A leucine in a surface loop is the landmark of this site, and the second helix of the starting binder rests across it. The target is a quercetin dioxygenase-like cupin family protein from Granulicella aggregans, and the binder is an 87-residue minibinder with three helices and a short C-terminal tail.

Target sequence: MPTSMPAAFALCLILSATPFVAHAQAASSPAPPASTHRITQFENDAVKVWRTTIQPGTPLPLHHHDHPRVLIALAPGTLKIVEESGDTKTINLKVGEAYWLPAMPAGALHQDVNASGQPIEVMVVELEKEN

Starting binder: QRRQQLRRARRTQRDMQRMLRRFREYQERNAGKNTPQVRQVAAQIVEAERKLAELEAFIAIVEAGAFTGDAEEFRRQMNYFEDFTLV

The two are predicted to dock like this:
């Protein structure tokens, strides 16, 4: 009838604690692009807010904006916005300052260029409603 | 929270569909040109079509009540789909 008292019982309790640490690290779904990316902060019916990182020297995608945006600089830098027409707008970003970007003409694409030697960091507030 | 998740995901789907249409329109009006921008938009169309199909599959999972992640995990999934508009 008697059976040994296994020390393995205490070892199992130690191993049980390890899965909780591994579970906290399980969130490795699709990562943002290695260089240039955006991360949404929040959105609602009035605004969509995201943070954008633009690395120097990386080709940026062409895209379109149907809505006006407020840009808030989180790092200094020089952002060039190259319109499909070839026209260029240059924004010299100063930390804590805000800049207005209007909605684009229908169908137009533009490209963002980091014209500085370090990453650009901006908070973008896009206005979703037009009254 | 499922209703709000679907609203955001479907809004992103519509935004992707509009952007894809704008890429195709750009390609049409620049037919015959071989600039770096034309080549870049061609690559963007391929990637946008892939991401849109993935987003549609994700929406189906959320609609069926099969998404079991928390709010942070939902946000990370949506960042992947929304990472096509920068400034």
């Amino acid at each position: 009838m008697p059976t040994s008292m296994p020390a393995a019982f205490a070892l199992c309790l130690i191993l049980s604690a390890t899965p909780f640490v591994a579970h906290a690290q399980a969130a490795s779904s699709p990562a943002p692009p290695a260089s240039t990316h955006r991360i949404t902060q929040f959105e609602n019916d009035a605004v969509k807010v995201w943070r954008t990182t633009i690395q120097p020297g990386t080709p940026l995608p062409l895209h379109h904006h149907d809505h006006p945006r407020v840009l808030i600089a989180l790092a200094p830098g020089t952002l060039k916005i190259v319109e499909e027409s070839g026209d260029t707008k240059t924004i010299n970003l100063k930390v804590g300052e805000a800049y207005w970007l209007p909605a684009m003409p229908a169908g137009a694409l533009h490209q963002d260029v980091n014209a500085s030697g370090q990453p650009i960091e901006v908070m973008v507030v896009e206005l979703e409603k037009e009254n | 929270q499922r209703r709000q998740q679907l609203r955001r995901a479907r809004r992103t789907q519509r935004d992707m569909q509009r952007m894809l249409r704008r890429f195709r329109e750009y390609q049409e009006r620049n037919a015959g040109k071989n600039t770096p921008q034309v080549r870049q938009v061609a690559a963007q169309i391929v990637e946008a079509e892939r991401k849109l199909a993935e987003l549609e599959a994700f929406i189906a999972i959320v609609e069926a009540g099969a998404f079991t992640g928390d709010a942070e995990e939902f946000r990370r999934q949506m960042n992947y789909f929304e990472d096509f508009t920068l400034v």

Every structure and binding call here comes from prediction, and none from measurement. At the start, binder helix 1 runs past the target's acidic E43, D45, D66 and E84, helix 2 covers that leucine, target L62, and helix 3 meets the strand holding target R38 to T40. The tail reaches in among target T52, I54 and L71. Each design makes one substitution in the reference, meaning the best binder so far.

R to L at position 75 is predicted to reduce affinity. The arginine, in helix 3, only grazes target T40 and Q41, and the leucine keeps no steady hold on the target. Nearby, binder N79 loses contact with target I39, but such small changes do not clearly explain the decline. The starting binder remains the reference.

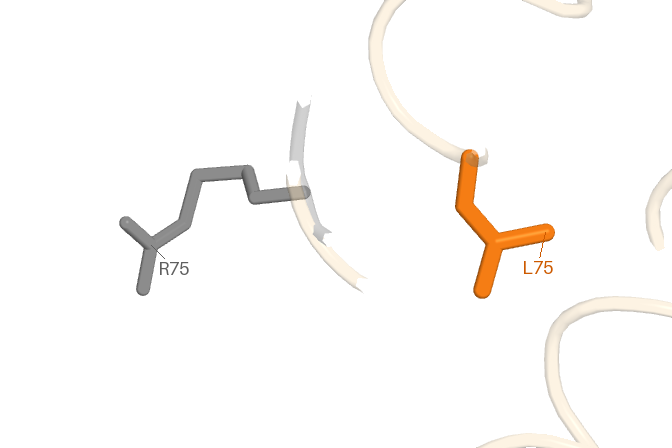
R to L at position 75, with the old binder laid onto the new pose and the old side chain gray and the new one orange; target residues, blue in the close-ups, are too distant to be drawn here. These views use one predicted model apiece and draw its polar contacts as dashes; only those that persist from model to model count as bonds in the text.

For L to M at position 86, predicted affinity shows no real departure from the reference. Both residues lie against target H37, T52 and L60 and make backbone hydrogen bonds to target W50 and T52. Methionine trades target P61 for T36 and R38. One flexible nonpolar side chain seems able to stand in for another here, and the leucine stays.

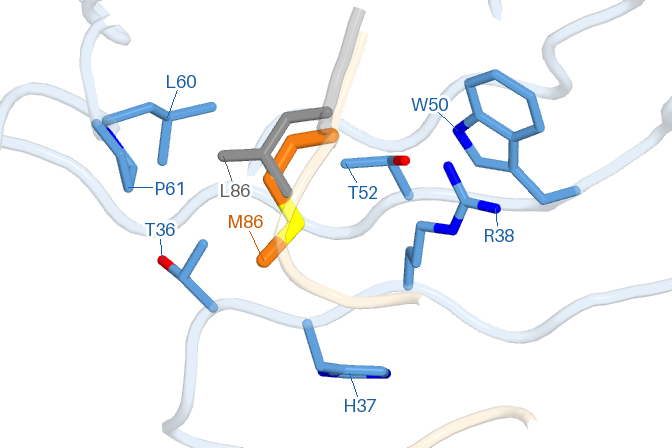
L to M at position 86, with target T36, H37, R38, W50, T52, L60 and P61.

If R to E at position 29 is tested, it should come out behind the reference. The arginine in helix 1 forms a salt bridge with target E84 and a hydrogen bond to the backbone of target G107. Glutamate loses both and sets one negative charge beside another, the likely cost. Binder R22 takes over those partners, but gives up target H64 and D66 to do so.

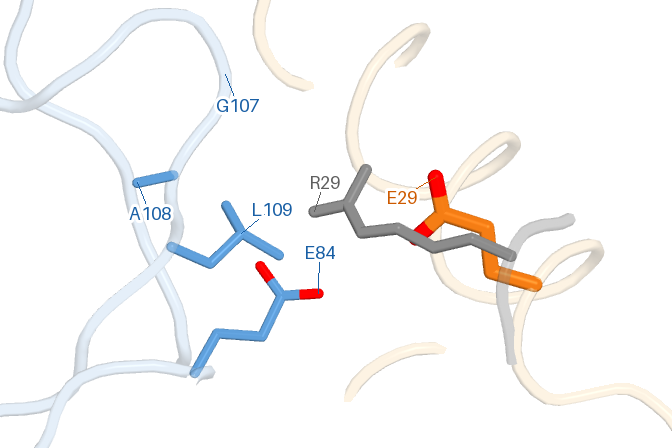
R to E at position 29, with target E84, G107, A108 and L109.

With V to L at position 87, binding is expected to stay flat. The terminal valine sits among target T52, I54, L71 and D112. Leucine extends to target L60 and L79 as well, while the backbone keeps its hydrogen bond to target H65 and loses the one to R69. The pocket apparently has room for the extra carbon without rewarding it, so valine is retained.

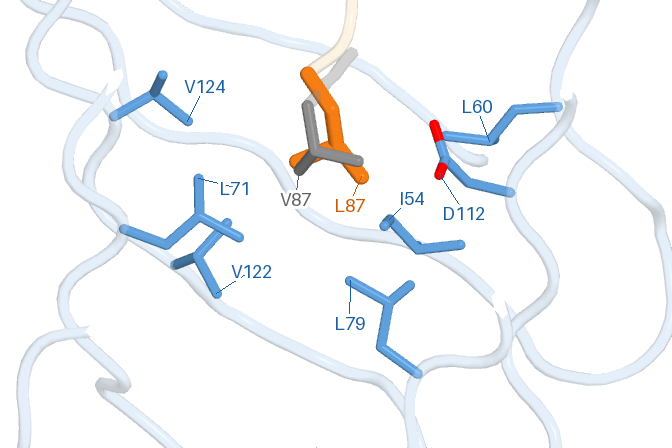
V to L at position 87, with target I54, L60, L71, L79 and D112.

Q to W at position 37 is classed as strongly affinity-enhancing in the prediction. The glutamine in helix 2 touches only target L62. Tryptophan keeps that contact and spreads over target V82, E83, E84, L109, H110 and Q111, and binder F23 now meets L62 too. The broad indole ring probably buries a surface that glutamine leaves open, including the leucines and the nonpolar stems of the polar residues. This design becomes the reference.

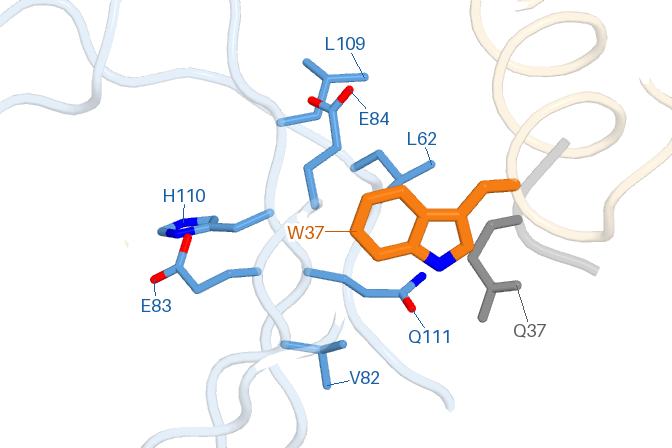
Q to W at position 37, with target L62, V82, E83, E84, L109, H110 and Q111.

For R to Y at position 11, the predicted affinity declines from the new reference. The arginine lies against target K48 and pairs with target E43. Tyrosine keeps the K48 contact and hydrogen bonds to target E128, but cannot form the salt bridge, and binder R8 loses its own bridge to E43. A neutral hydrogen bond seems a poor exchange for charge pairing on this acidic patch.

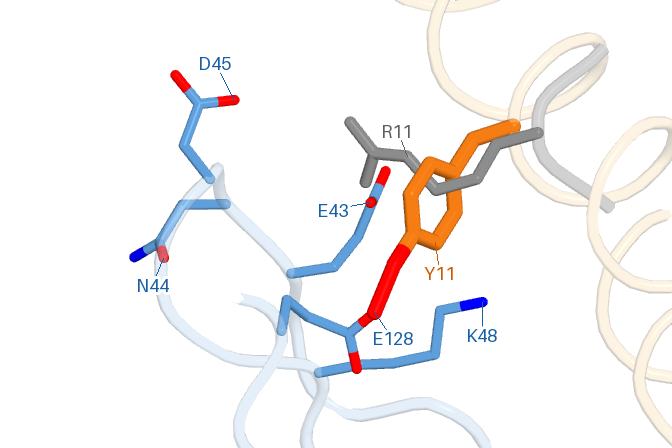
R to Y at position 11, with target E43, D45, K48 and E128.

Tested against the reference, E to R at position 82 should fall far behind. The glutamate in helix 3 has a salt bridge and a backbone hydrogen bond with target R38, though it sits close to the like-charged target E43. Arginine pairs with E43 and keeps a hydrogen bond to target T40, but both links to R38 go and the binder settles in a different position. A long cation beside R38 plausibly disturbs the docking by more than the new pair can repay.

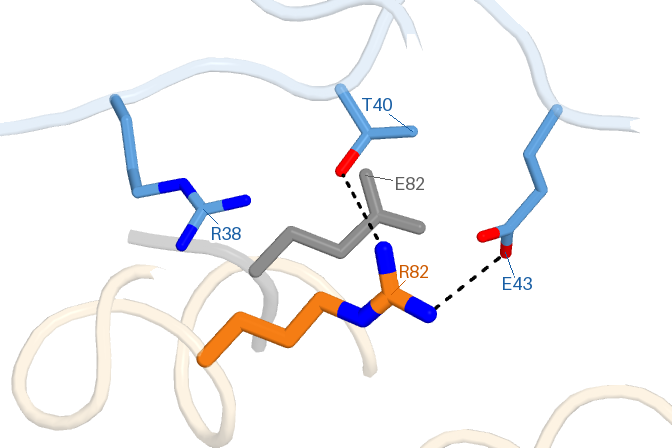
E to R at position 82, with target R38, T40 and E43.

If R to E at position 11 is applied, binding is predicted to go down. Glutamate gains a salt bridge with target K48, but replaces the attraction to target E43 with a negative charge close to both E43 and E128. Together with the tyrosine result, this suggests that position 11 is best served by a positive charge, despite the neighboring lysine.

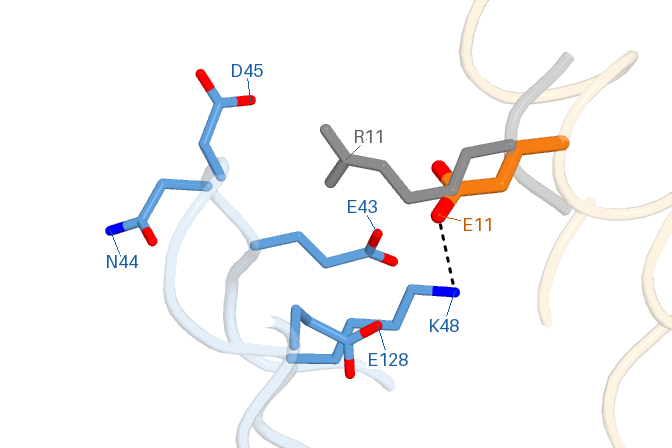
R to E at position 11, with target E43, D45, K48 and E128.

The prediction classes N to D at position 79 as affinity-enhancing. The asparagine in helix 3 rests on target I39 and hydrogen bonds to the backbone of target T40. Aspartate keeps these, and adds a salt bridge with target R38 and closer engagement of T40, including a further hydrogen bond. With almost the same shape, it likely preserves the fit while supplying a charge that complements R38. It is carried forward alongside W37 as the reference.

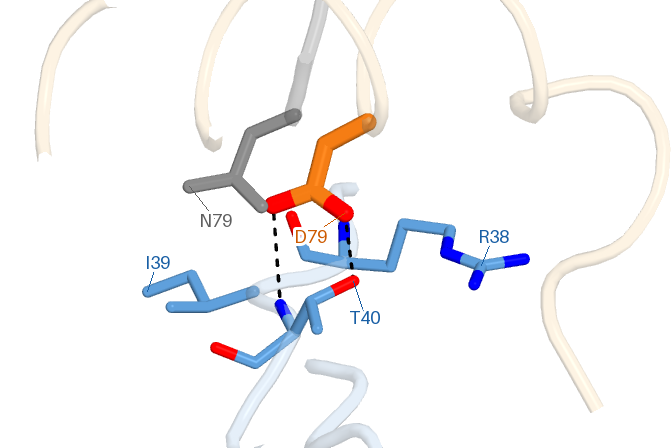
N to D at position 79, with target R38, I39 and T40.

V to Q at position 87 brings a decline in predicted affinity. Valine fills the pocket at target I54, L71 and D112, with backbone hydrogen bonds to target H65 and R69. Glutamine loses all of this and merely brushes target H63, and the binder shifts on the target. A polar amide is probably costly to bury in a pocket that accepts valine or leucine.

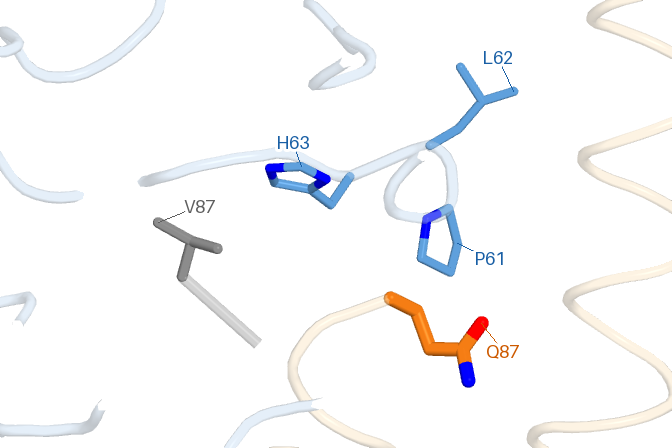
V to Q at position 87, with the old binder laid onto the new pose and target P61, L62 and H63 drawn.

Q to W at position 44 should come out far behind the reference if tested. The glutamine in helix 2 lies against target P61 and L62 and hydrogen bonds to the L62 backbone. Tryptophan touches target L60 and P61 but loses L62 and that bond, and binder D79 loses its salt bridge with target R38. The ring seems to crowd a place suited to a slim polar side chain.

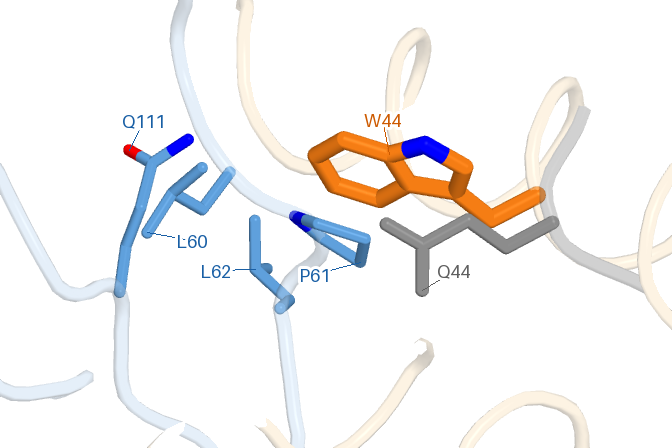
Q to W at position 44, with target L60, P61, L62 and Q111.

Applied now to the reference carrying W37 and D79, V to L at position 87 is again expected to leave binding flat. Leucine reaches target L60 and L79 but lets go of L71, and the backbone keeps its bond to target R69 while losing H65. The contacts are redistributed with no evident benefit, and valine stays.

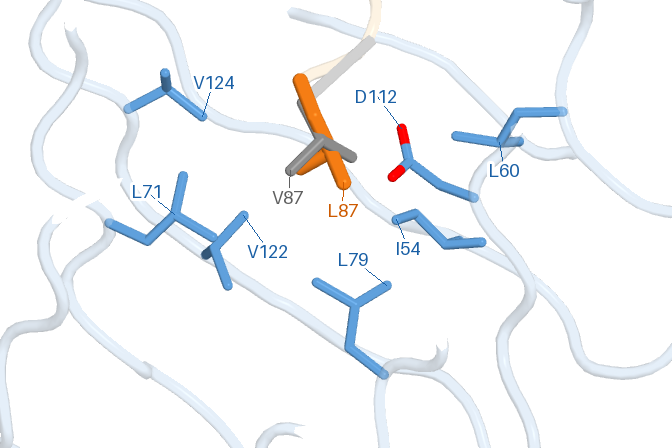
V to L at position 87 in the newer reference, with target I54, L60, L71, L79 and D112.

T to N at position 85 is predicted to be affinity-neutral. Both tail residues lean on target W50 and make a backbone hydrogen bond to target R38. Asparagine adds a hydrogen bond to target E126, while binder R29 loses its bridge to target E84. The new bond may do little more than replace one to water, or be offset elsewhere, and threonine is kept.

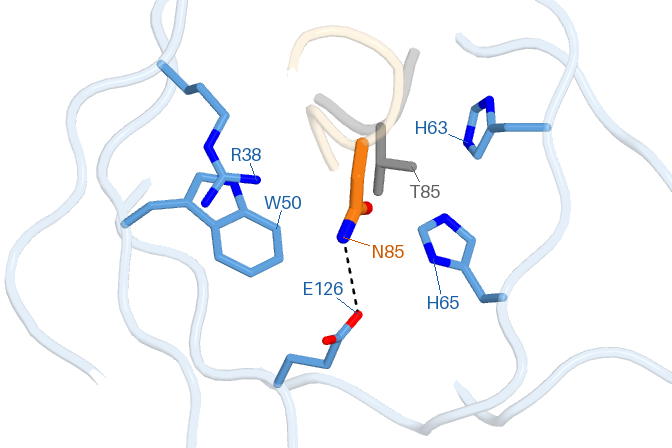
T to N at position 85, with target R38, W50, H63, H65 and E126.

For Q to V at position 44, computed affinity drops below the reference. Valine only skims target P61 and L62, and has no side-chain donor for the L62 backbone. Since both a larger and a smaller replacement lose that hydrogen bond and fare worse, glutamine's reach and amide together appear to be what this position needs.

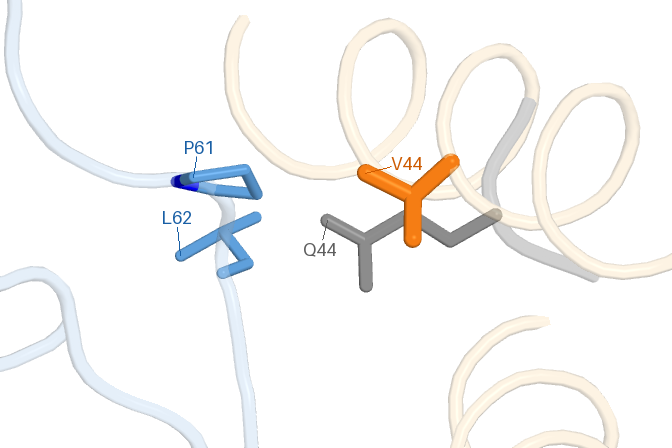
Q to V at position 44, with target P61 and L62.

If tested, E to I at position 82 should finish level with the reference. Isoleucine rests against target R38 without glutamate's salt bridge or backbone hydrogen bond, and binder D79 also loses its bridge to R38. However, the repulsion from target E43 disappears, so the effects may cancel. The negative charge thus looks dispensable, and the earlier arginine probably suffers from its own charge or length. Glutamate remains in the reference.

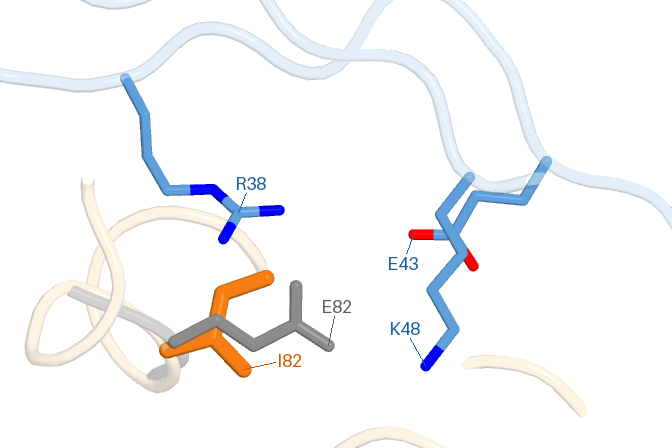
E to I at position 82, with target R38, E43 and K48.

With F to L at position 84, binding is expected to go down. Both tail residues touch target P61, so the contacts offer little explanation. An aromatic face may sit better on the proline ring, or help hold the tail in shape, but either reason is conjecture.

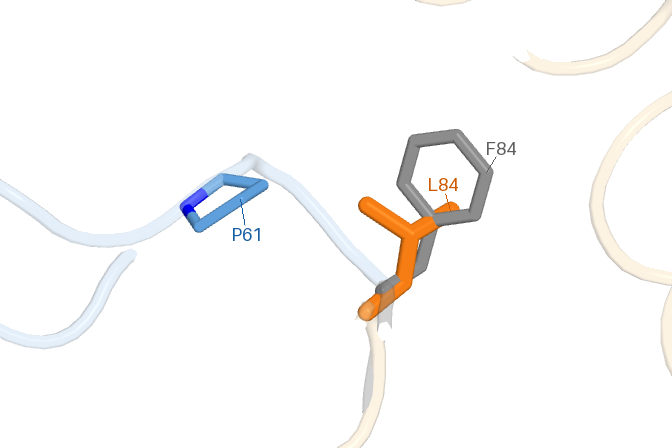
F to L at position 84, with the old binder laid onto the new pose and target P61 drawn.

L to E at position 86 is classed as affinity-reducing in the prediction. Glutamate forms a salt bridge with target R38 and still touches target L60, but loses leucine's contacts with target H37 and T52 and the backbone hydrogen bonds to W50 and T52. The binder also moves. Since methionine is tolerated, a nonpolar side chain is probably what keeps this part of the tail seated.

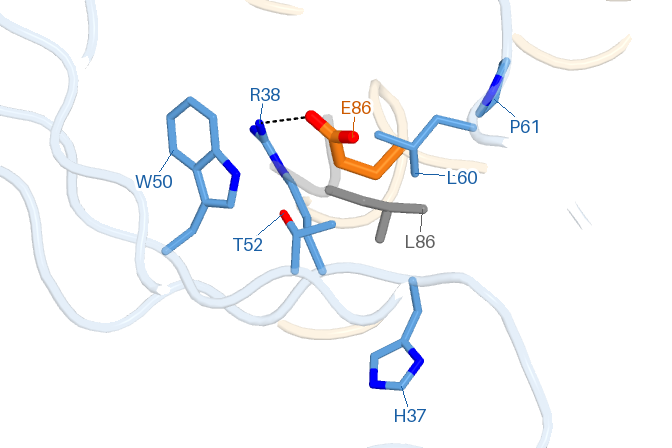
L to E at position 86, with the old binder laid onto the new pose and target H37, R38, W50, T52, L60 and P61 drawn.

For D to E at position 79, predicted affinity slips from the reference. Aspartate fits against target R38, I39 and T40, with a salt bridge to R38 and hydrogen bonds to T40. Glutamate has the same charge but makes only glancing contact with R38 and I39. Its extra methylene likely carries the carboxylate out of a position that the shorter asparagine and aspartate both reach.

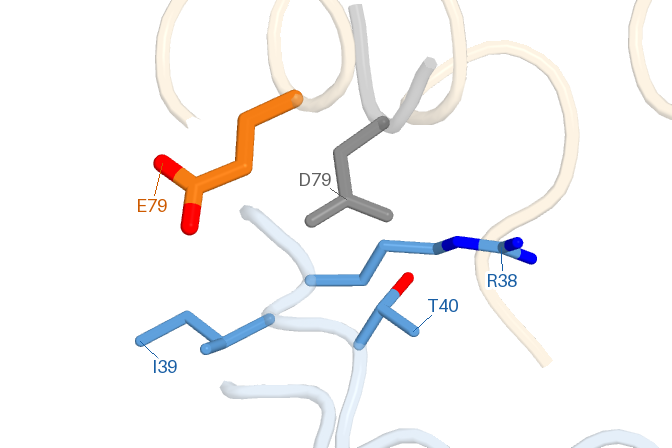
D to E at position 79, with target R38, I39 and T40.

The best design overall carries Q to W at position 37 and N to D at position 79. It is predicted to bind far better than the starting binder, with a confidently modelled interface.

Final binder: QRRQQLRRARRTQRDMQRMLRRFREYQERNAGKNTPWVRQVAAQIVEAERKLAELEAFIAIVEAGAFTGDAEEFRRQMDYFEDFTLV

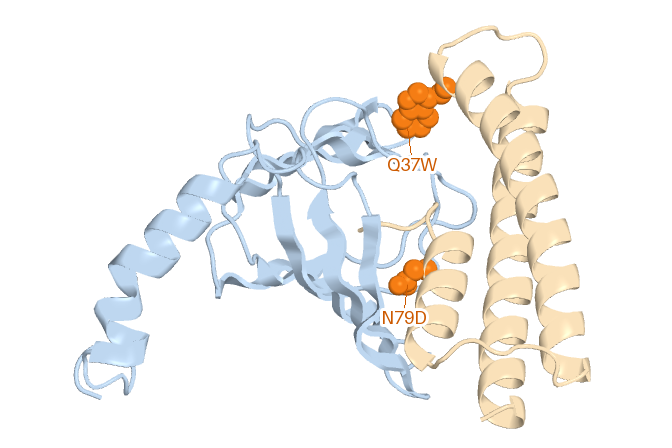
The whole final complex, with the target pale blue, the binder pale orange and the side chains that differ from the start shown as orange spheres.

The predictions favor a binder that covers the target surface between L62, V82, L109 and Q111 with a large aromatic residue, as tryptophan does at position 37. Nearby, position 44 does best with glutamine bonded to the target's L62 backbone. On the strand at target R38 to T40, they favor a short carboxylate at position 79. The tail does best with phenylalanine at 84 and nonpolar residues at 86 and 87, whose backbone hydrogen bonds to the target persist at least in part in the tolerated variants. Along helix 1, arginines at 11 and 29 suit the target's acidic E43, D45 and E84. Arginine is also preferred to leucine at 75, for unclear reasons.

There is some freedom, with no predicted gain, for isoleucine at 82, asparagine at 85, methionine at 86 and leucine at 87. The predictions argue against glutamate at 11, 29 or 79, tyrosine at 11, arginine at 82, tryptophan or valine at 44, and polar or charged side chains at the last two tail positions, even where the substitution offers a new salt bridge.